The target was ribosome-binding factor A from Fokinia, a member of a bacterial protein family that helps the small ribosomal subunit mature.

Target sequence: MYNHYFKGQAPSNRQAMLAKAIRNEIALLAVRGELLEYGISGEEVTITGSNISRDLKNASVFVHINNFLNSKDSKENGNSAPYDLLLKNFENAKHFIRSKICAAMSMRYVPQLYFKRDHSIDALHEIDVVIRSLSN

The binder was a nanobody, numbered here sequentially along its chain rather than by an antibody scheme.

Starting design: EVQLVESGGGLVQAGGSLRLSCVASGITIKYKWMAWYRQPPGNERDWVATIMGFSTDYADSVKGRFTVSRDNAKNTLYLQMNSLEPEDTATYYCWDHRTNIWGQGTLVTVSS

The predicted pose of the binder on its target:
């Protein structure tokens, strides 16, 4: 379960519904190839979730590069450079994404979007890699 | 069959330039995350440059001298290497993130 939650506080039903809708719309844009020109490919990137503030004005959107930790290159790079490039690409795409959300959800105001790496999947992947290496 | 084939390596004097090519077949590389790595003789493979869409990043040792680019129509990745130094001597590999496939490599030797 990759629902993002606030420590010590569950989101309201309205926050949860809007967060889910925002995550789903961005994921659809990626799958449809509408973000390709920004360097965001649905084959390589997963939108894992989002959180939205209580006033519904700010949304954190969590992203994951597929198979990032399966590659020895993430470790051998010794850096987060691919995520830095991906997050830069999302920032460049931000206004386009907000306009698409506005149109799809008939919203008068779309929250500001803050794109962040989803570190929780990194931990799960690391464990899975160790398990697979032991079975060989 | 997915294949990456590097070419353009060779012997060059310090200060010179080379352009490496990596032709992809069996996959489309348009806008996708690809990278160049190099392996100096007797050493581990080092990251050189990454391209993702039109965004690029470089190892500090090659910034300002190397440029990664891509021709989507030719399904080809390039590495333009200028102001070459003896420390740039290595076998250069292109890499595709999605498939985790490497090319066979092309040797670059920079003489002083």
């Amino acid at each position: 379960m990759y629902n993002h939650y606030f420590k010590g506080q569950a989101p309201s039903n309205r926050q949860a519904m809007l967060a889910k809708a925002i995550r789903n719309e961005i994921a659809l844009l990626a799958v449809r190839g509408e973000l390709l020109e920004y360097g965001i490919s649905g084959e390589e990137v997963t939108i894992t979730g989002s959180n939205i503030s209580r006033d519904l004005k700010n949304a954190s959107v969590f992203v994951h590069i597929n198979n990032f930790l399966n590659s020895k290159d993430s470790k051998e790079n010794g850096n987060s450079a691919p995520y830095d490039l991906l997050l830069k690409n999302f920032e460049n795409a931000k206004h386009f994404i907000r306009s698409k959300i506005c149109a799809a959800m008939s919203m008068r105001y779309v929250p500001q979007l803050y794109f962040k790496r989803d570190h929780s999947i990194d931990a799960l992947h690391e464990i899975d890699v160790v398990i697979r290496s032991l079975s060989n | 069959e997915v294949q990456l084939v590097e070419s353009g390596g060779g012997l060059v004097q310090a200060g010179g330039s080379l352009r490496l090519s990596c032709v992809a077949s069996g996959i489309t590389i348009k806008y996708k995350w690809m990278a160049w790595y190099r392996q100096p003789p007797g050493n581990e493979r080092d990251w050189v440059a990454t391209i993702m869409g039109f965004s690029t990043d470089y190892a500090d040792s090659v910034k300002g001298r190397f440029t990664v680019s891509r021709d989507n129509a030719k399904n080809t990745l390039y590495l333009q290497m200028n102001s070459l130094e003896p420390e740039d001597t290595a076998t250069y590999y292109c890499w595709d993130h999605r498939t985790n496939i490497w090319g066979q490599g092309t040797l670059v030797t920079v003489s002083s």

The site combined helices and loops with a little strand. On the target, Leu36 and Glu37 lay near the acidic pair Glu43 and Glu44, while Ile65, Phe68, Pro82, Leu85 and Leu86 offered nonpolar surface, bordered by Asp73 and Asn89. The nanobody met it with all three CDR loops and part of its framework. Each design changed the best sequence so far, called the working design. All structures and binding outcomes here are computer predictions, not measurements.

The first design carried S55L in CDR2, and predicted binding was reduced. The binder's Ser55 had hydrogen-bonded to the target's Asn89, which a leucine side chain cannot do. Losing that bond may have mattered here, but the mutant could not be placed reliably on the target.

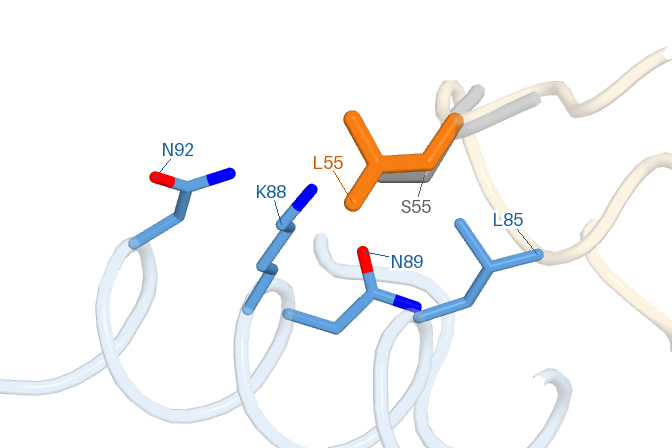
S55L beside the target's Leu85, Lys88, Asn89 and Asn92, with the old side chain gray, the new one orange and target residues blue. These views use one predicted model apiece and draw its polar contacts as dashes; the text counts only contacts that most of the models share.

Y31N, in CDR1, was computed to be unfavorable. The binder's Tyr31 had rested against the target's Leu36 and Glu37. Asparagine is small and polar and probably covered less of that surface, although its placement was uncertain.

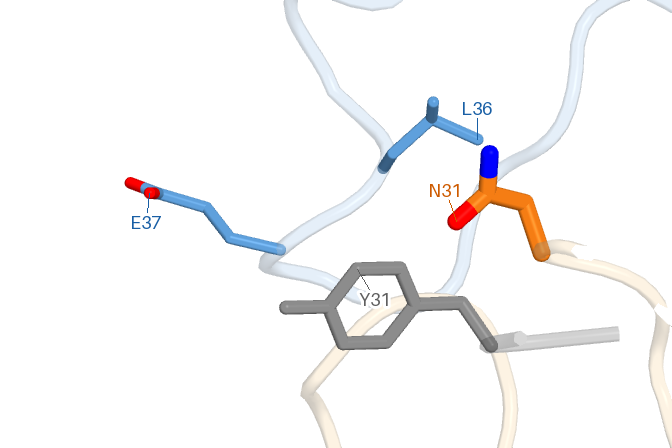
Y31N with the target's Leu36 and Glu37.

With Y31M, the nanobody was much less likely to bind, by the model. Methionine offered a flexible nonpolar chain in place of the ring that lay on Leu36 and Glu37. No dependable complex emerged, suggesting that greasiness alone was not enough.

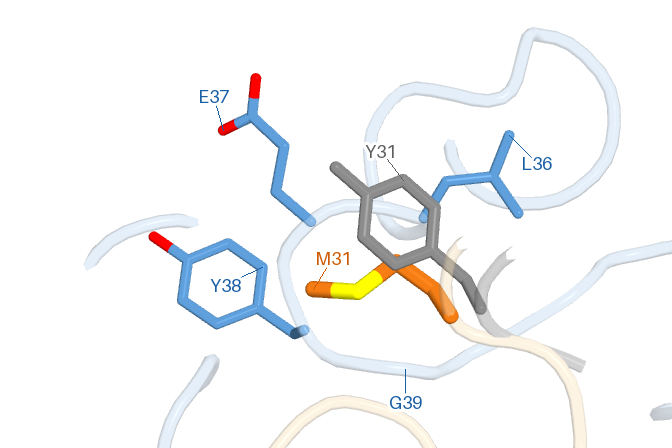
Y31M with the target's Leu36, Glu37, Tyr38 and Gly39.

Y31E was predicted to be highly damaging. It removed the ring and introduced a negative charge where tyrosine had touched the target's Glu37. Repulsion is plausible, though there was no trustworthy structure to confirm it.

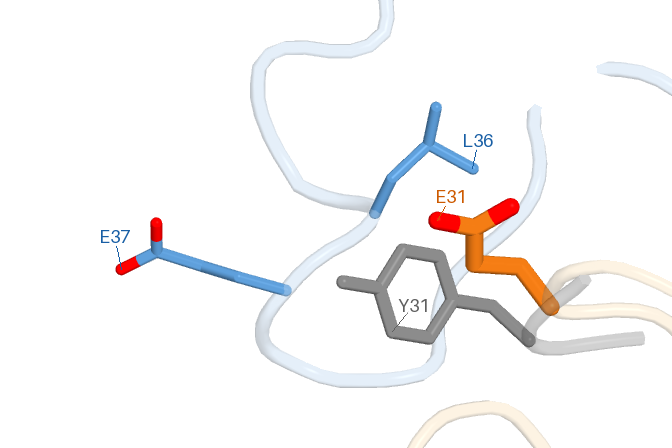
Y31E next to the target's Leu36 and Glu37.

Y31L sharply reduced predicted binding and left the docking unresolved. Leucine might seem a natural partner for the target's Leu36, but it lacks tyrosine's flat face, as did every replacement so far. The binder kept Tyr31.

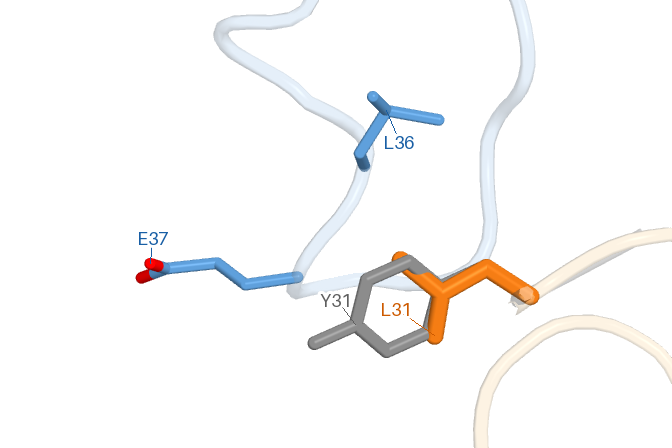
Y31L alongside the target's Leu36 and Glu37.

D57A, in CDR2, improved predicted binding. Both the old aspartate and the new alanine lay against the target's Leu85, so the likely benefit was removing a charge from a nonpolar contact. Elsewhere, the binder's Trp33 met the target's Asp73, its Tyr37 hydrogen-bonded to that same aspartate, and its Trp102 reached Lys72. This became the working design.

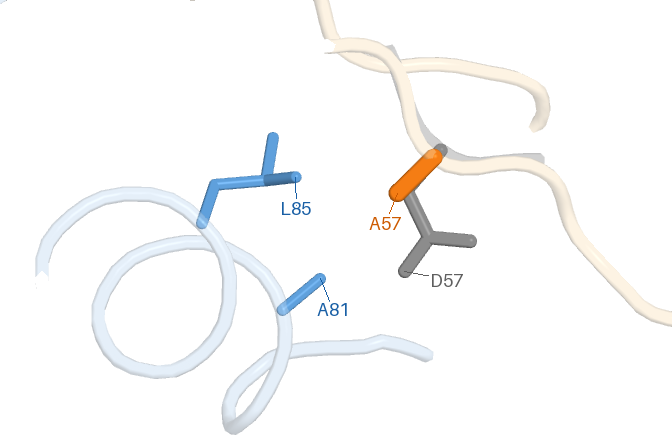
D57A with the target's Ala81 and Leu85.

Pairing T50Y with S55A in CDR2 left predicted binding essentially unchanged. The binder's Thr50 had touched the target's Leu85, whereas Tyr50 lay on Ala81 and Pro82 and hydrogen-bonded to Asp73. Ala55 gave up the bond to Asn89 and leaned on Leu85. Meanwhile, the binder's Trp33 left Phe68, Asp73 and Pro82 for Gly39 and Glu44. Gains and losses may have cancelled, and neither mutation was kept.

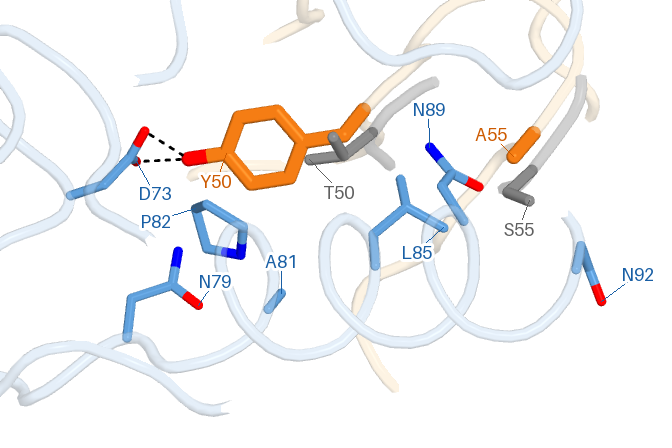
T50Y and S55A among the target's Asp73, Asn79, Ala81, Pro82, Leu85, Asn89 and Asn92.

The combination of S55L and the CDR3 mutation R98L was computed to be favorable. Leu55 exchanged serine's hydrogen bond for packing against the target's Lys88 and Asn89. Leu98 replaced arginine's salt bridge to Glu43 with packing against Glu43 and Glu44, whose side chains have nonpolar stems. The target's Glu44 also gained contact with the binder's Lys32 and a hydrogen bond to the Trp33 backbone.

S55L alone had been unfavorable, but that was before D57A, and R98L was never tested alone, so neither can take the credit. Both joined the working design.

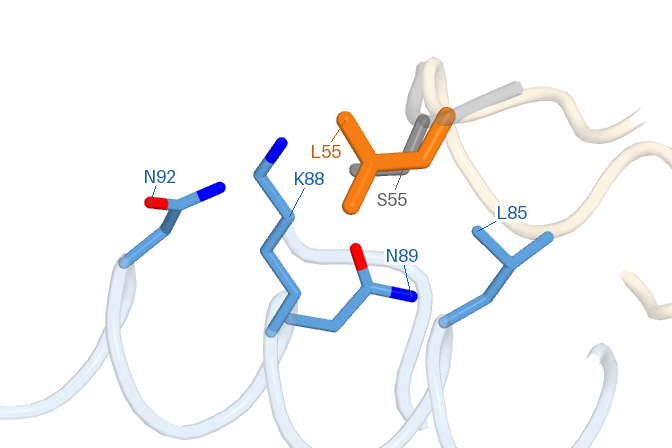
S55L with the target's Leu85, Lys88, Asn89 and Asn92.

W95S, at the base of CDR3, made binding far less likely in the model. The binder's Trp95 had pressed against the target's Ser71, and the serine version had no reliable placement. So large a loss from a modest contact suggests that the tryptophan may also have supported the nanobody's own loops.

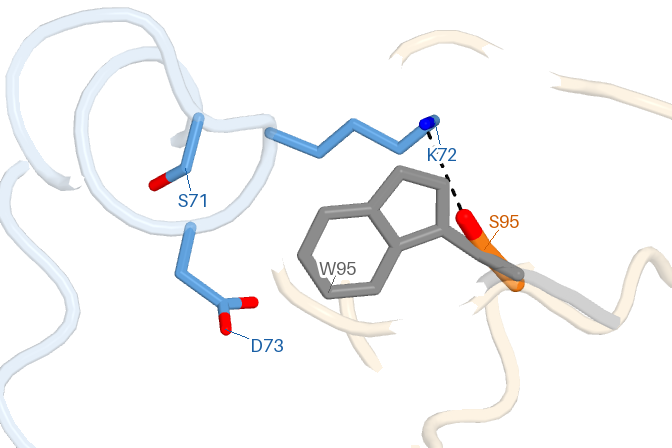
W95S near the target's Ser71, Lys72 and Asp73.

F54H together with L55S, both in CDR2, was predicted to be tolerated, with no clear gain. The binder's residue 54 only grazed the target's Glu37, whether phenylalanine or histidine. Ser55 gave up leucine's contact with Lys88, but touched Leu85 and restored the hydrogen bond to Asn89. Position 55 seemed to have more than one workable way of meeting this helix. The working design stayed as it was.

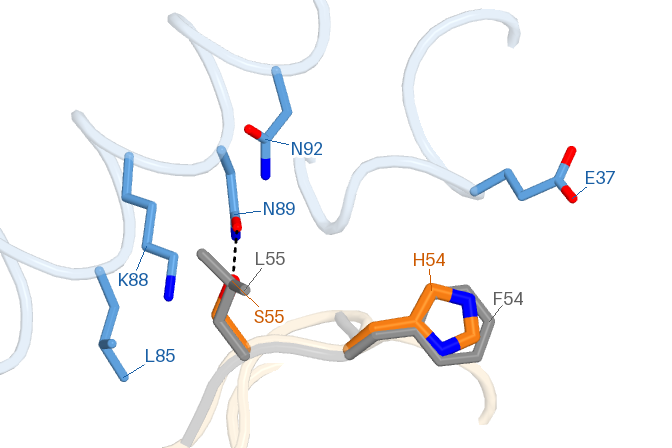
L55S and F54H with the target's Glu37, Leu85, Lys88, Asn89 and Asn92.

Predicted binding fell with L55M. The binder's Leu55 had covered both Lys88 and Asn89 on the target, while methionine held only Lys88. Neither packing against Asn89 nor bonding to it, the longer chain was apparently a poorer fit.

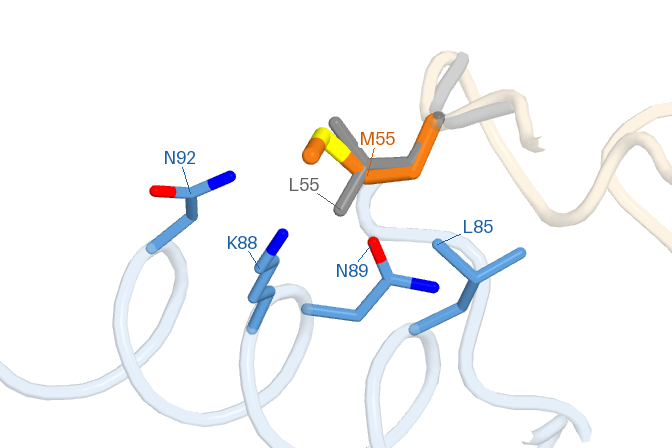
L55M beside the target's Leu85, Lys88, Asn89 and Asn92.

Y31W was computed to be unfavorable. Like tyrosine, tryptophan lay against the target's Leu36 and Glu37, but the neighboring binder residue Lys32 lost its contact with Glu44. The larger ring system may have nudged CDR1 out of position.

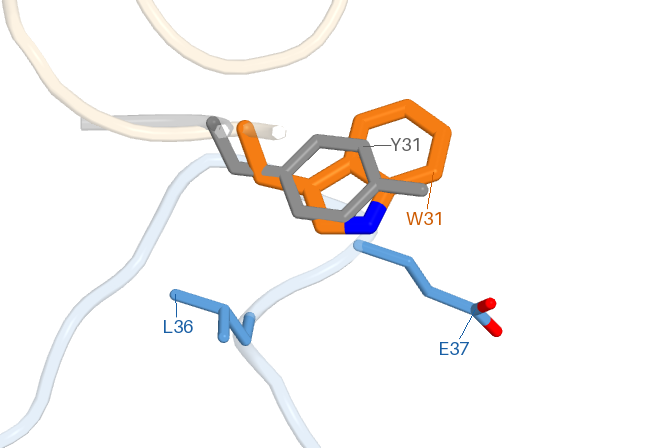
Y31W with the target's Leu36 and Glu37.

With Y31H, predicted binding was about the same. Histidine preserved the contacts with the target's Leu36 and Glu37. Taken with the other substitutions, this suggested that the position suited a flat aromatic ring no larger than tyrosine's. The working design retained Tyr31.

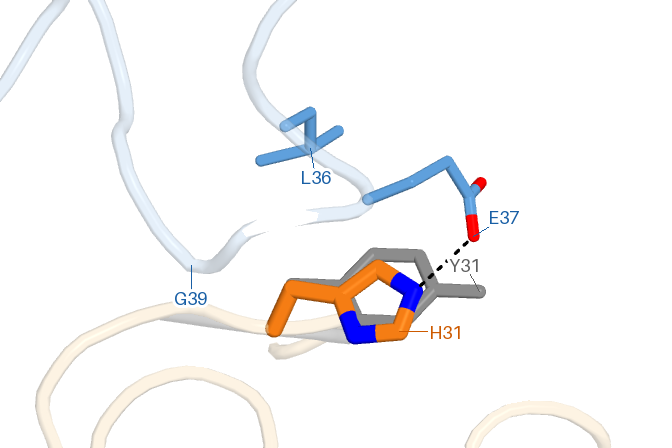
Y31H with the target's Leu36, Glu37 and Gly39.

L55W was predicted to be severely damaging. Where the binder's leucine had fitted against the target's Lys88 and Asn89, tryptophan was probably too bulky. That remains an inference, since the model did not settle on a convincing complex.

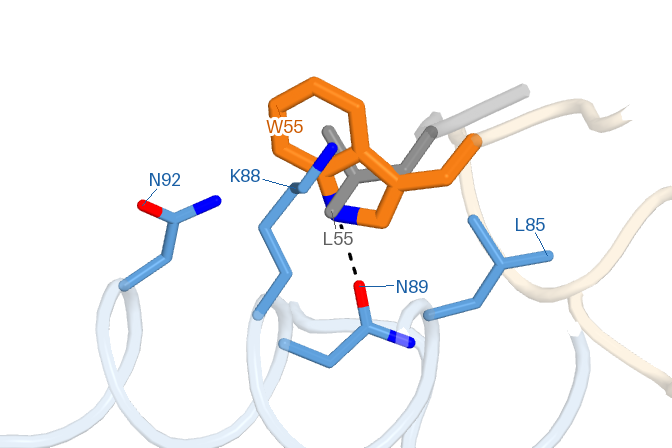
L55W near the target's Leu85, Lys88, Asn89 and Asn92.

M52L, in CDR2, greatly reduced predicted binding. Leucine still touched the target's Pro82, Leu85 and Leu86, but the backbone hydrogen bond that Met52 had made with Asn89 was gone. The binder's Thr50 came off Leu85, its Tyr31 moved from Glu37 to Gly39, and its Phe54 settled on Glu37 and Tyr38. A branched side chain may have been unable to sit as methionine did, shifting the loops around it.

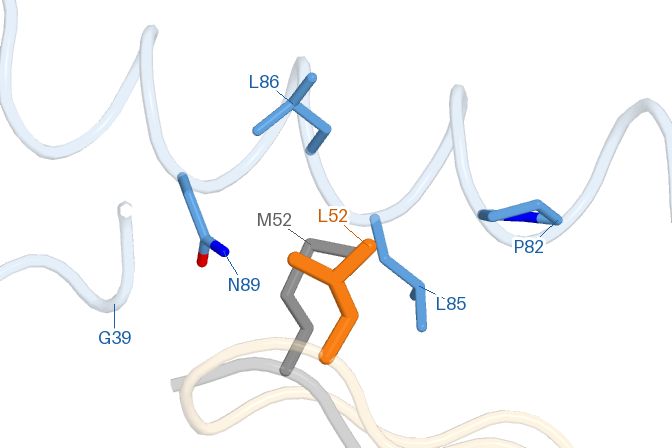
M52L among the target's Gly39, Pro82, Leu85, Leu86 and Asn89.

T50S with G53F, both in CDR2, was computed to be strongly unfavorable, and no credible docking resulted. The binder's Thr50 had touched the target's Leu85, and Gly53 had just brushed Gly39 and Asn89. Phenylalanine may have crowded that space or strained the loop, but serine's missing methyl group could also have contributed.

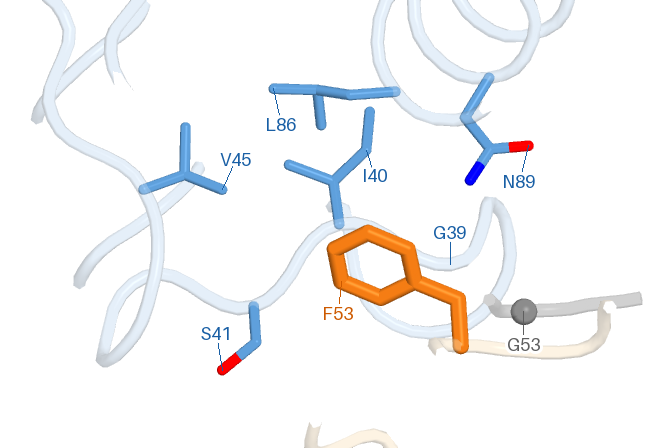
G53F with the target's Gly39, Ile40, Ser41, Val45, Leu86 and Asn89.

W33L, in CDR1, made the nanobody more likely to bind, by the model. Leucine kept the backbone hydrogen bond to the target's Glu44 and the packing on Ile65 and Pro82, while giving up Phe68. The binder's framework residue Trp47 shifted from Asn79 onto Glu76, Asn77 and Gly78, although its Met52 lost Pro82 and its His97 lost a hydrogen bond to Glu44. The smaller side chain may have let the surfaces settle together more comfortably. W33L entered the working design.

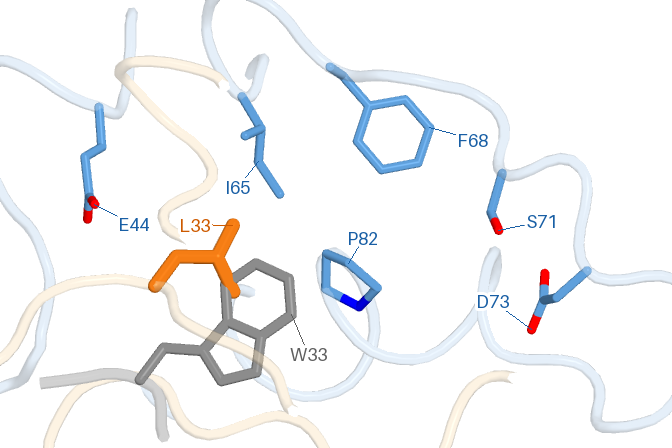
W33L with the target's Glu44, Ile65, Phe68, Ser71, Asp73 and Pro82.

A57S left predicted binding effectively unchanged. Serine rested on the target's Leu85 as alanine had, and the binder's Asp46 and Thr50 picked up contacts with Lys75 and Ala81, respectively. A small, uncharged residue seemed sufficient here, and Ala57 stayed.

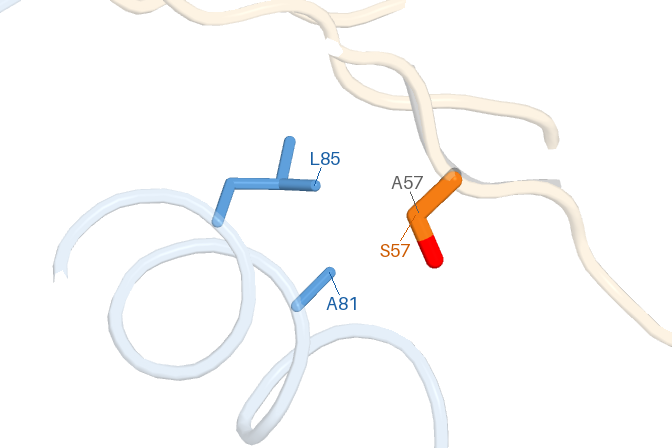
A57S beside the target's Ala81 and Leu85.

The best design overall carried W33L, S55L, D57A and R98L. It had a confidently modelled interface and was predicted to be far more likely to bind than the starting nanobody.

Final design: EVQLVESGGGLVQAGGSLRLSCVASGITIKYKLMAWYRQPPGNERDWVATIMGFLTAYADSVKGRFTVSRDNAKNTLYLQMNSLEPEDTATYYCWDHLTNIWGQGTLVTVSS

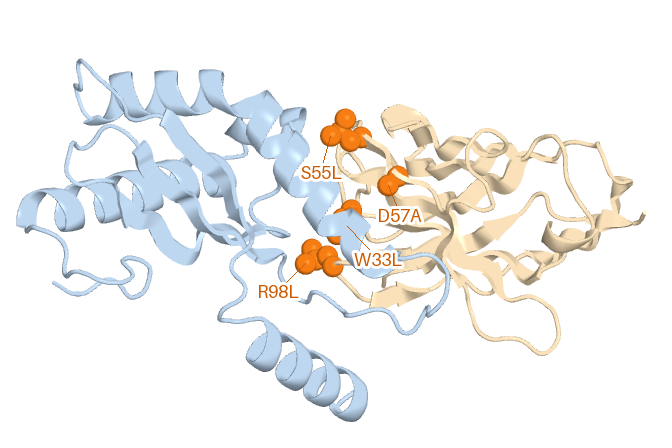
The final complex, with the target pale blue, the binder pale orange and side chains that differ from the start as orange spheres.

For this target, the predictions favor moderately sized side chains on the nonpolar surface, supported by backbone hydrogen bonds. In CDR2, that means the binder's Met52 on the target's Leu85 and Leu86 with its backbone bonded to Asn89, a small uncharged residue at 57 against Leu85, and leucine at 55 against Lys88 and Asn89, with serine a plausible alternative. In CDR1, they favor tyrosine or histidine at 31 over Leu36 and Glu37, and leucine at 33 on Ile65 and Pro82 with its backbone bonded to Glu44.

The modelled interface also rested on the binder's Lys32 pairing with Glu43, Leu98 lying across Glu43 and Glu44, His97 meeting Ile65, Phe68 and the Asn66 backbone, and Trp47 covering the loop around Glu76, though none was varied alone. The predictions favor keeping Trp95 and, less certainly, Thr50 and Gly53. They argue against nonaromatic residues or tryptophan at 31, leucine at 52, methionine or tryptophan at 55, and aspartate at 57 beside the target's Leu85.